Mutations in a nanobody designed against HypA

The target was the hydrogenase maturation factor HypA from Hyphomicrobiales, a member of a family that helps deliver nickel to hydrogenases. The site comprised one face of its N-terminal helix, the loop that follows, and the neighboring strands. The binder was a 112-residue nanobody. All structures and binding effects described here are computational predictions, not measurements.

Target sequence: MHELAIAQAAIELAEQAARGRRVRRVTIEVGEFSGVLPEALSFCFDLAAQGTLLDGAELDLRKISGLARCESCAAEFDVSSELATCACGATCLVYLHGRELNVKSIELFECD

Starting nanobody: EVQLVESGGGLVQAGGSLRLSCVASGITVRDNLMAWYRQPPGNERDWVATINPIFPLEADSVKGRFTVSRDNAKNTLYLQMNSLEPEDTATYYCWDNNNKIWGQGTLVTVSS

Computed backbone of the complex, before any changes:
């Protein structure tokens, strides 16, 4: 499952960064065209986190909307796919945002 | 046998930039969780940045100034260090978490 591999990678990276401390929250940016299903990623994260330093950690998923610029009229507009058409009728678009998949931040618990 | 060889260290003035390289053999950098650590004079090694097949992450103390990356064709891990400060003076080590192997280190000295 693609989302499981993504969840496992985020958890592994967070555990390395935590250096033995428990993780409270991981924030991941997910673009609209990334091919990642947020609900599936959340489910896979909860499963993969069991028994790790991320067990019980919050996954904060932040959606990044698709954004395109028309090469003909220079308009910038939100898009839901990479098959969009500008209001001016042109299809020569540059897609500025929408493919993101990033770990934005990791928040740790204070050590006891 | 796994080997990690760091290079690119040297003397640089505060505000300057350096790019460190870590050439790996015996492993595939693309597939492993790789990290950069640094050891300031007289101190313990401290985590700087980590990268795995999907995500990079830099420590908060260097975020926005340092960037970890890799070149899979050259089997090489990089650390781009910008806006260097005297506090960044340290021996920088490459780490392969999968095999628990350190490189020999490369010294970075930032003069005020």
């Amino acid at each position: 499952m693609h989302e499981l591999a993504i969840a496992q990678a985020a958890i592994e990276l967070a555990e390395q960064a935590a250096r033995g401390r428990r993780v409270r929250r991981v924030t991941i940016e997910v673009g609209e065209f990334s091919g990642v299903l947020p609900e599936a990623l959340s489910f896979c994260f909860d499963l993969a986190a069991q028994g790790t330093l991320l067990d019980g950690a919050e996954l904060d998923l932040r959606k990044i909307s698709g954004l395109a610029r028309c090469e003909s009229c220079a308009a910038e507009f939100d898009v839901s796919s990479e098959l969009a058409t500008c209001a001016c009728g042109a299809t020569c678009l540059v897609y500025l945002h929408g493919r993101e998949l990033n770990v934005k931040s990791i928040e740790l618990f204070e050590c006891d | 046998e796994v080997q990690l060889v760091e290079s690119g260290g040297g003397l640089v003035q505060a505000g300057g930039s350096l790019r460190l390289s870590c050439v790996a053999s015996g492993i595939t950098v693309r597939d492993n969780l790789m990290a950069w650590y640094r050891q300031p004079p007289g101190n313990e090694r401290d985590w700087v940045a980590t990268i795995n097949p999907i995500f990079p992450l830099e420590a908060d103390s260097v975020k926005g100034r340092f960037t970890v990356s890799r070149d899979n064709a050259k089997n090489t891990l990089y650390l781009q260090m910008n806006s260097l400060e005297p506090e960044d003076t340290a021996t920088y080590y490459c780490w392969d978490n999968n095999n628990k192997i350190w490189g020999q280190g490369t010294l970075v000295t930032v003069s005020s």

Residues are numbered sequentially along each chain, without an antibody numbering scheme. In the starting design, the first lead, the binder's CDR2 loop lay against the target helix. Asn52 hydrogen-bonded to the backbone of target Ala9, Ile54 rested on Ile6 and Ala9, Phe55 sat between the helix and strand residues Leu101 to Val103, and Leu57 touched Leu13 and Ile106. Binder Leu33, Tyr37 and Thr50 met target Gln16, while framework residues Asp46 and Trp47 reached Arg19. All mutations below were in the binder.

The first variant combined Phe55→Tyr with Asn97→His, and was predicted to hurt binding greatly. No reliable complex was obtained. Phe55 had packed against target Ile6, Ala9, Ala10, Leu101, Asn102 and Val103, whereas Asn97, in CDR3, only grazed Gln16. Burying a hydroxyl in that largely nonpolar pocket may have been costly, although the mutations were not separated.

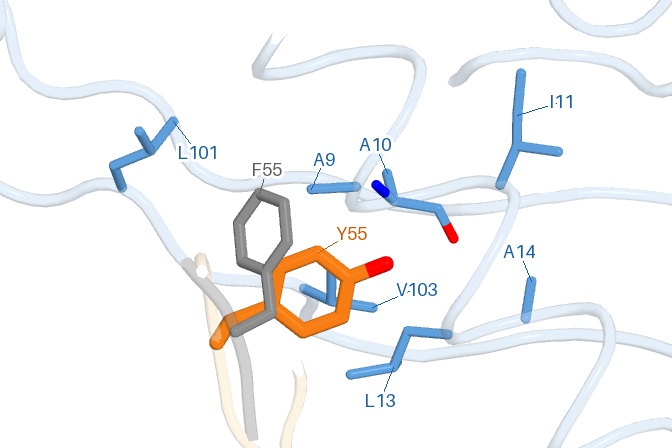
Phe55→Tyr overlaid on the earlier pose near target Ala10, Leu13 and Val103, with the old side chain gray, the new one orange and target residues blue. Dashes in these pictures mark polar contacts in a single prediction; the discussion ignores those that don't recur across predictions.

With Leu33→Phe, Ile54→Leu and Pro56→Arg, binding was expected to decrease relative to the current lead. Phe33, in CDR1, kept the contacts with target Glu12 and Gln16 and added Leu13. Leu54 still covered Ile6 and Ala9, and Arg56 remained peripheral. These contacts did not explain the decline.

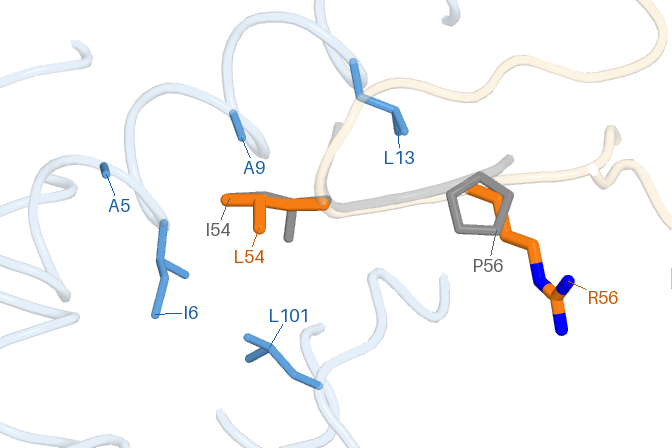
Ile54→Leu and Pro56→Arg beside target Ile6, Ala9 and Leu13.

Asn52→Tyr with Phe55→Lys was highly unfavorable for predicted binding, and the binder could not be placed with confidence. The pair replaced a small hydrogen-bonding side chain at target Ala9 with a bulky ring and brought a charge to the nonpolar pocket. Either could have disrupted the interface.

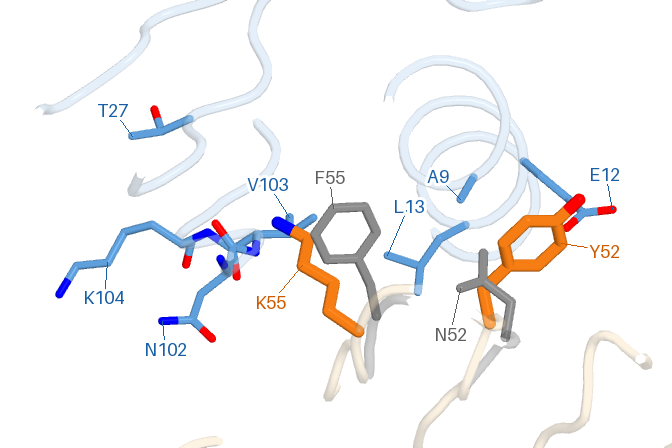
Asn52→Tyr and Phe55→Lys overlaid on the earlier pose near target Ala9, Glu12 and Val103.

Phe55→Ile alone was classed as strongly reducing computed affinity, and yielded no dependable pose. Because isoleucine is also hydrophobic, this suggested that the pocket needed the size and flat shape of the phenyl ring to bridge helix and strand.

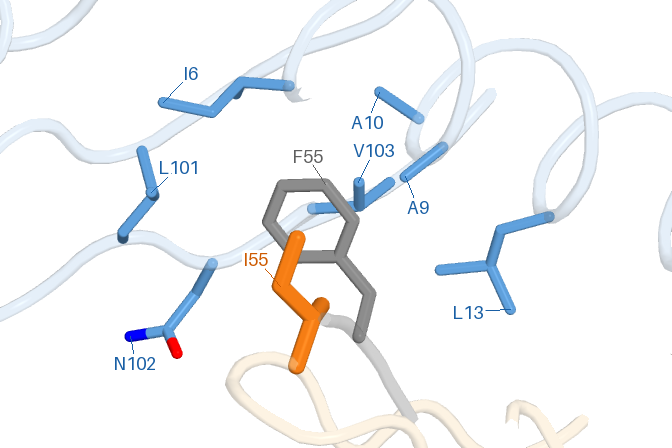
Phe55→Ile among target Ile6, Ala10, Leu101 and Val103.

The variant carrying Phe55→Gln and Trp95→Leu was predicted to bind far more weakly than the current lead. Its placement was uncertain. Trp95, in CDR3, had only brushed target Gln16, so exchanging the Phe55 ring for a polar amide was the likelier cause, though a structural role for Trp95 could not be excluded.

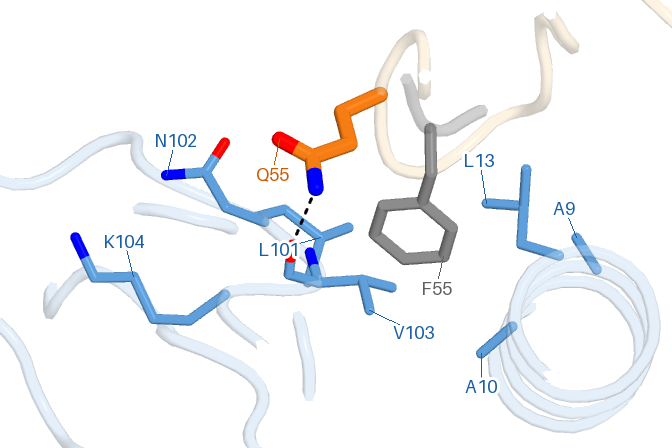
Phe55→Gln near target Ala10, Leu101 and Val103.

The next variant, Thr28→Leu with Thr50→Ser, helped predicted binding and became the current lead. Thr50 had simply packed against target Gln16, whereas Ser50 hydrogen-bonded to it. Binder Trp47 gained contact with Gln16 as Leu33 lost it, and Ile54 reached Ala5. Removing the threonine methyl may have let the hydroxyl align with the glutamine amide. Position 28, in CDR1, made no persistent target contact before or after, but an indirect contribution remained possible.

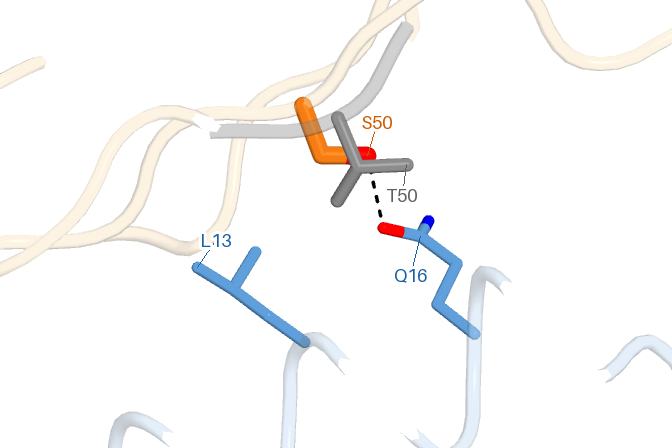
Thr50→Ser beside target Leu13 and Gln16.

After Leu33→Ala, binding was expected to stay about level with the current lead, which was retained. Alanine still touched target Glu12, while binder Trp47 picked up Arg19 and Leu57 picked up Val103. The extra bulk of leucine apparently contributed little here.

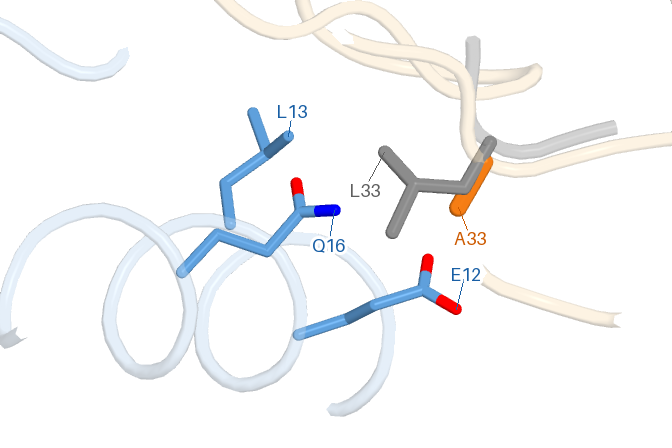
Leu33→Ala near target Glu12, Leu13 and Gln16.

The combination of Leu33→Ile, Ser50→Pro and Leu57→Phe was very unfavorable for modelled binding and gave no credible complex. Proline removed the hydroxyl that had bonded to target Gln16 and may have distorted the binder's strand. The separate effects of Ile33 and Phe57, at positions that had faced Glu12 and Leu13 respectively, could not be judged.

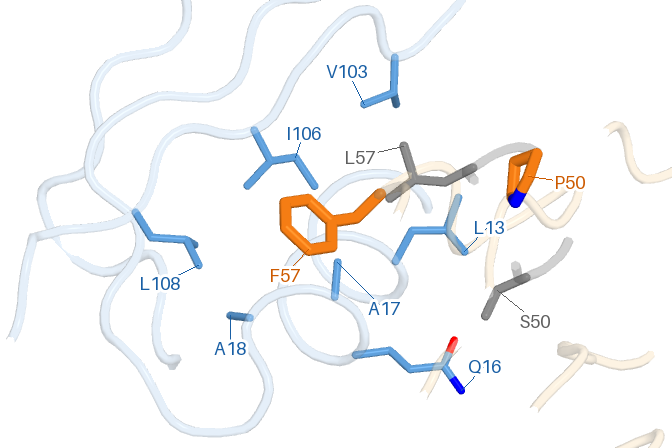
Ser50→Pro and Leu57→Phe overlaid on the earlier pose near target Leu13, Gln16 and Ile106.

Asn52→Phe with Phe55→Leu was classed as sharply lowering predicted affinity, with no well-defined pose. In the current lead, Asn52 hydrogen-bonded to target Glu12 and the Ala9 backbone and packed on Leu13. Phenylalanine could not supply those bonds, and leucine probably filled the Phe55 pocket incompletely.

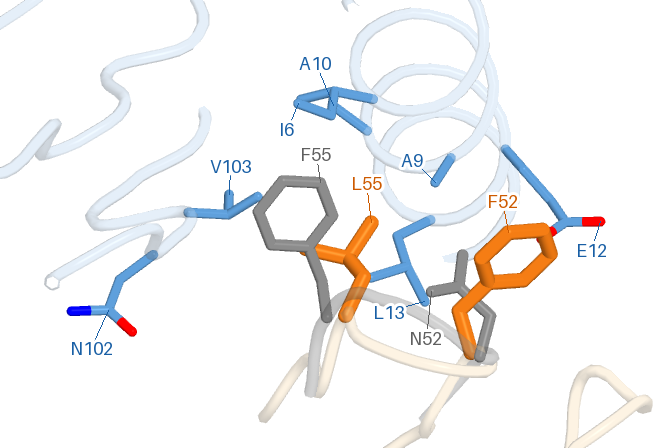
Asn52→Phe and Phe55→Leu overlaid on the earlier pose near target Ala9, Glu12 and Val103.

The Ile54→Trp variant was expected to bind more weakly than the current lead. Tryptophan kept the contacts with target Ala5, Ile6 and Ala9 and extended to His2, but binder Asn52 lost its bond to Glu12 and its packing on Leu13. The large ring may have shifted the loop, costing more than the added surface returned.

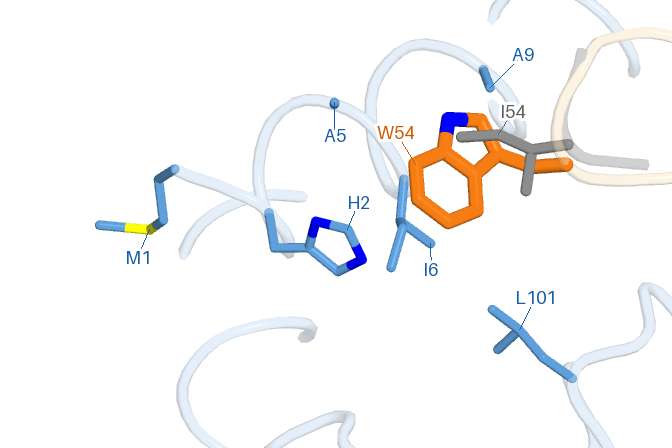
Ile54→Trp beside target His2, Ala5, Ile6 and Ala9.

Leu57→Tyr, examined next, improved predicted binding and was carried forward. Leucine had packed only on target Leu13 in the preceding lead. Tyrosine also covered Ala17, Val103, Ser105 and Ile106, and hydrogen-bonded to the Ile106 backbone. Elsewhere, binder Leu33 regained Gln16 and Asn52 lost Leu13. The ring appeared well suited to spanning the groove between helix and strand, where an exposed backbone offered its hydroxyl a partner.

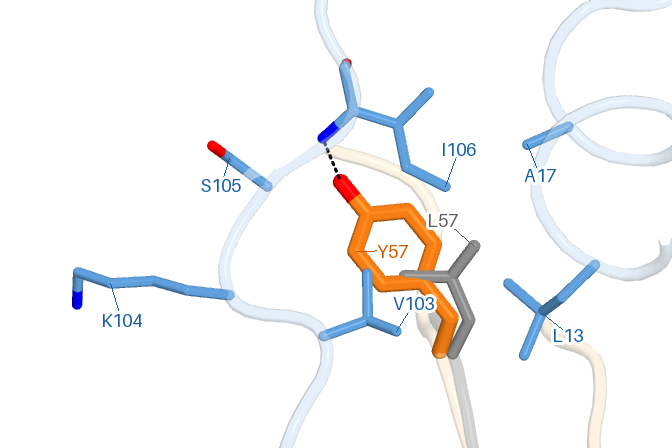
Leu57→Tyr among target Leu13, Ala17, Val103 and Ile106.

Once Leu33→Tyr, Phe55→Pro and Pro56→Gly were introduced together, binding was expected to fall far below that of the current lead. No trustworthy pose emerged. Besides enlarging the side chain beside target Glu12 and Gln16, the variant removed the Phe55 ring and moved the loop's proline, probably altering the shape of CDR2.

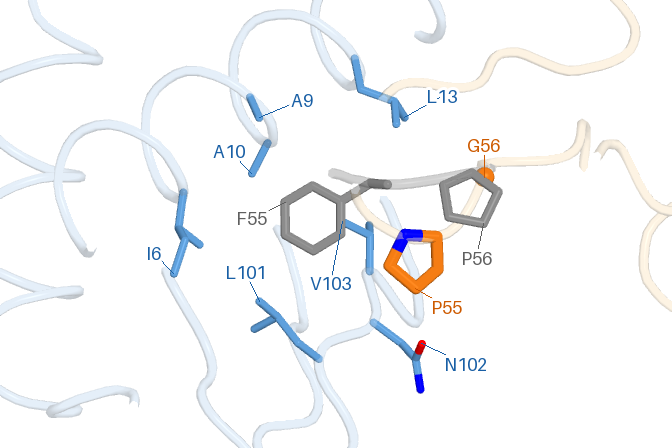
Phe55→Pro and Pro56→Gly overlaid on the earlier pose near target Ala9, Leu13 and Val103.

Tyr57→Gln was strongly unfavorable for computed binding. Glutamine still touched target Leu13 and Ile106, but lost Ala17, Val103, Ser105 and the backbone hydrogen bond. A flexible polar side chain seemed unable either to fill this mostly hydrophobic groove or to substitute for the tyrosine hydroxyl.

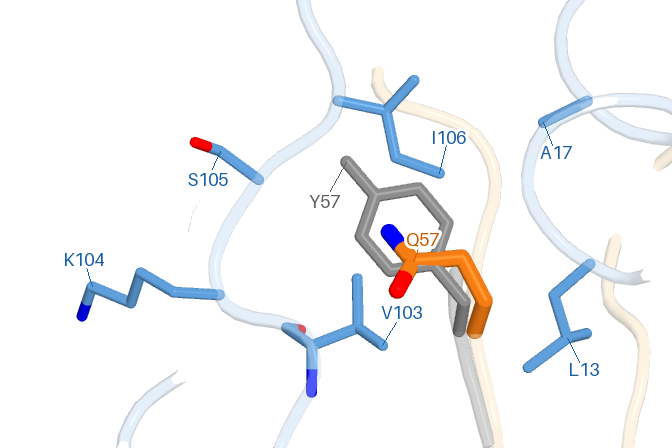
Tyr57→Gln near target Leu13, Val103 and Ile106.

Phe55→Tyr, Tyr57→Ile and Trp95→Tyr together were classed as greatly reducing predicted affinity, and the binding mode was unresolved. Both aromatic residues lying between the target helix and strand were altered, and isoleucine could not make the side-chain bond to Ile106. The result was consistent with the earlier Tyr55 variant, but neither isolated that mutation.

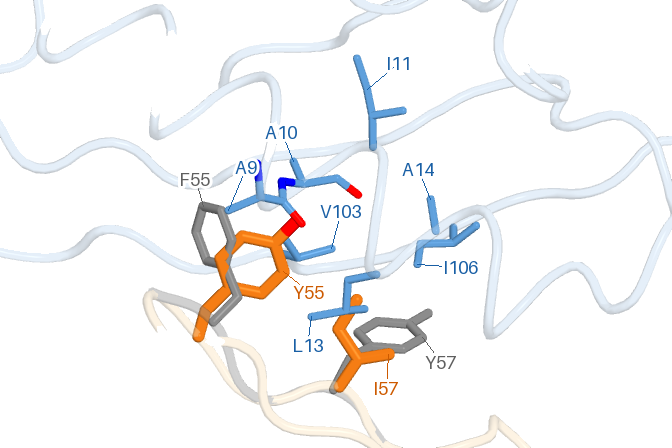
Phe55→Tyr and Tyr57→Ile overlaid on the earlier pose near target Ala10, Leu13, Val103 and Ile106.

The variant with Leu33→Val, Pro56→Ser and Tyr57→Leu was predicted to show weaker binding than the current lead. Val33 kept target Glu12 but lost Gln16, Ser56 skimmed Leu13 and Val103, and Ser50 gained contact with Leu13. Leu57 retained only Leu13 and Ile106, without the hydrogen bond. This reversal of the earlier tyrosine substitution probably accounted for much of the loss.

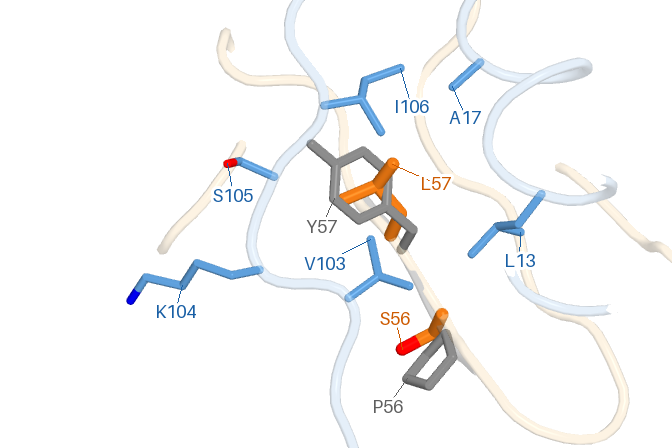
Pro56→Ser and Tyr57→Leu near target Leu13, Val103 and Ile106.

Combining Met34→Leu, Pro56→Ser and Ala59→Asp helped predicted binding, and this variant became the current lead. Ala59, in CDR2, had made no lasting target contact, whereas Asp59 formed a salt bridge with Arg19. Binder Trp47 also gained a backbone hydrogen bond to Arg19. Position 34 stayed out of the interface, and Ser56 touched it only lightly. Charge pairing was the most plausible source of the gain, although no variant tested Asp59 alone.

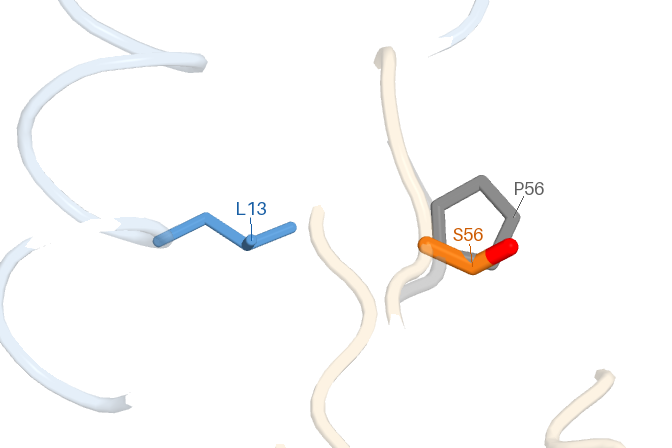
Pro56→Ser beside target Leu13.

This last variant was the best overall and was predicted to bind far better than the starting design, with a confidently modelled interface. It carried Thr28→Leu, Met34→Leu, Thr50→Ser, Pro56→Ser, Leu57→Tyr and Ala59→Asp.

Final nanobody: EVQLVESGGGLVQAGGSLRLSCVASGILVRDNLLAWYRQPPGNERDWVASINPIFSYEDDSVKGRFTVSRDNAKNTLYLQMNSLEPEDTATYYCWDNNNKIWGQGTLVTVSS

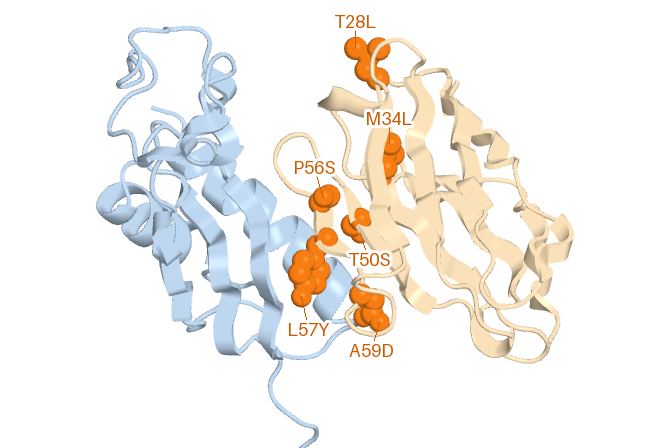
The final complex, with the target pale blue, the binder pale orange and side chains that differ from the start as orange spheres.

Overall, the predictions favored a pair of aromatic CDR2 residues between the target's helix and strands. Binder position 55 called for phenylalanine in the pocket around target Ile6, Ala10, Leu101 and Val103, and every variant that replaced it lost a reliable pose. Position 57 favored tyrosine, which packed across Leu13, Ala17 and Val103 while bonding to the Ile106 backbone. Around this core, the preferred designs had small polar side chains, with Ser50 facing target Gln16 and Asn52 facing Ala9 and Glu12. They also had a moderately sized hydrophobic residue, Ile54, over Ile6 and Ala9, and the acidic Asp46 and Asp59 alongside Trp47 at Arg19. Position 33 tolerated alanine. The predictions argued against replacing Phe55, placing glutamine or leucine at 57, or enlarging 54 to tryptophan. Less certainly, since these appeared only in combinations, they also disfavored aromatic rings at 52 and proline at 50.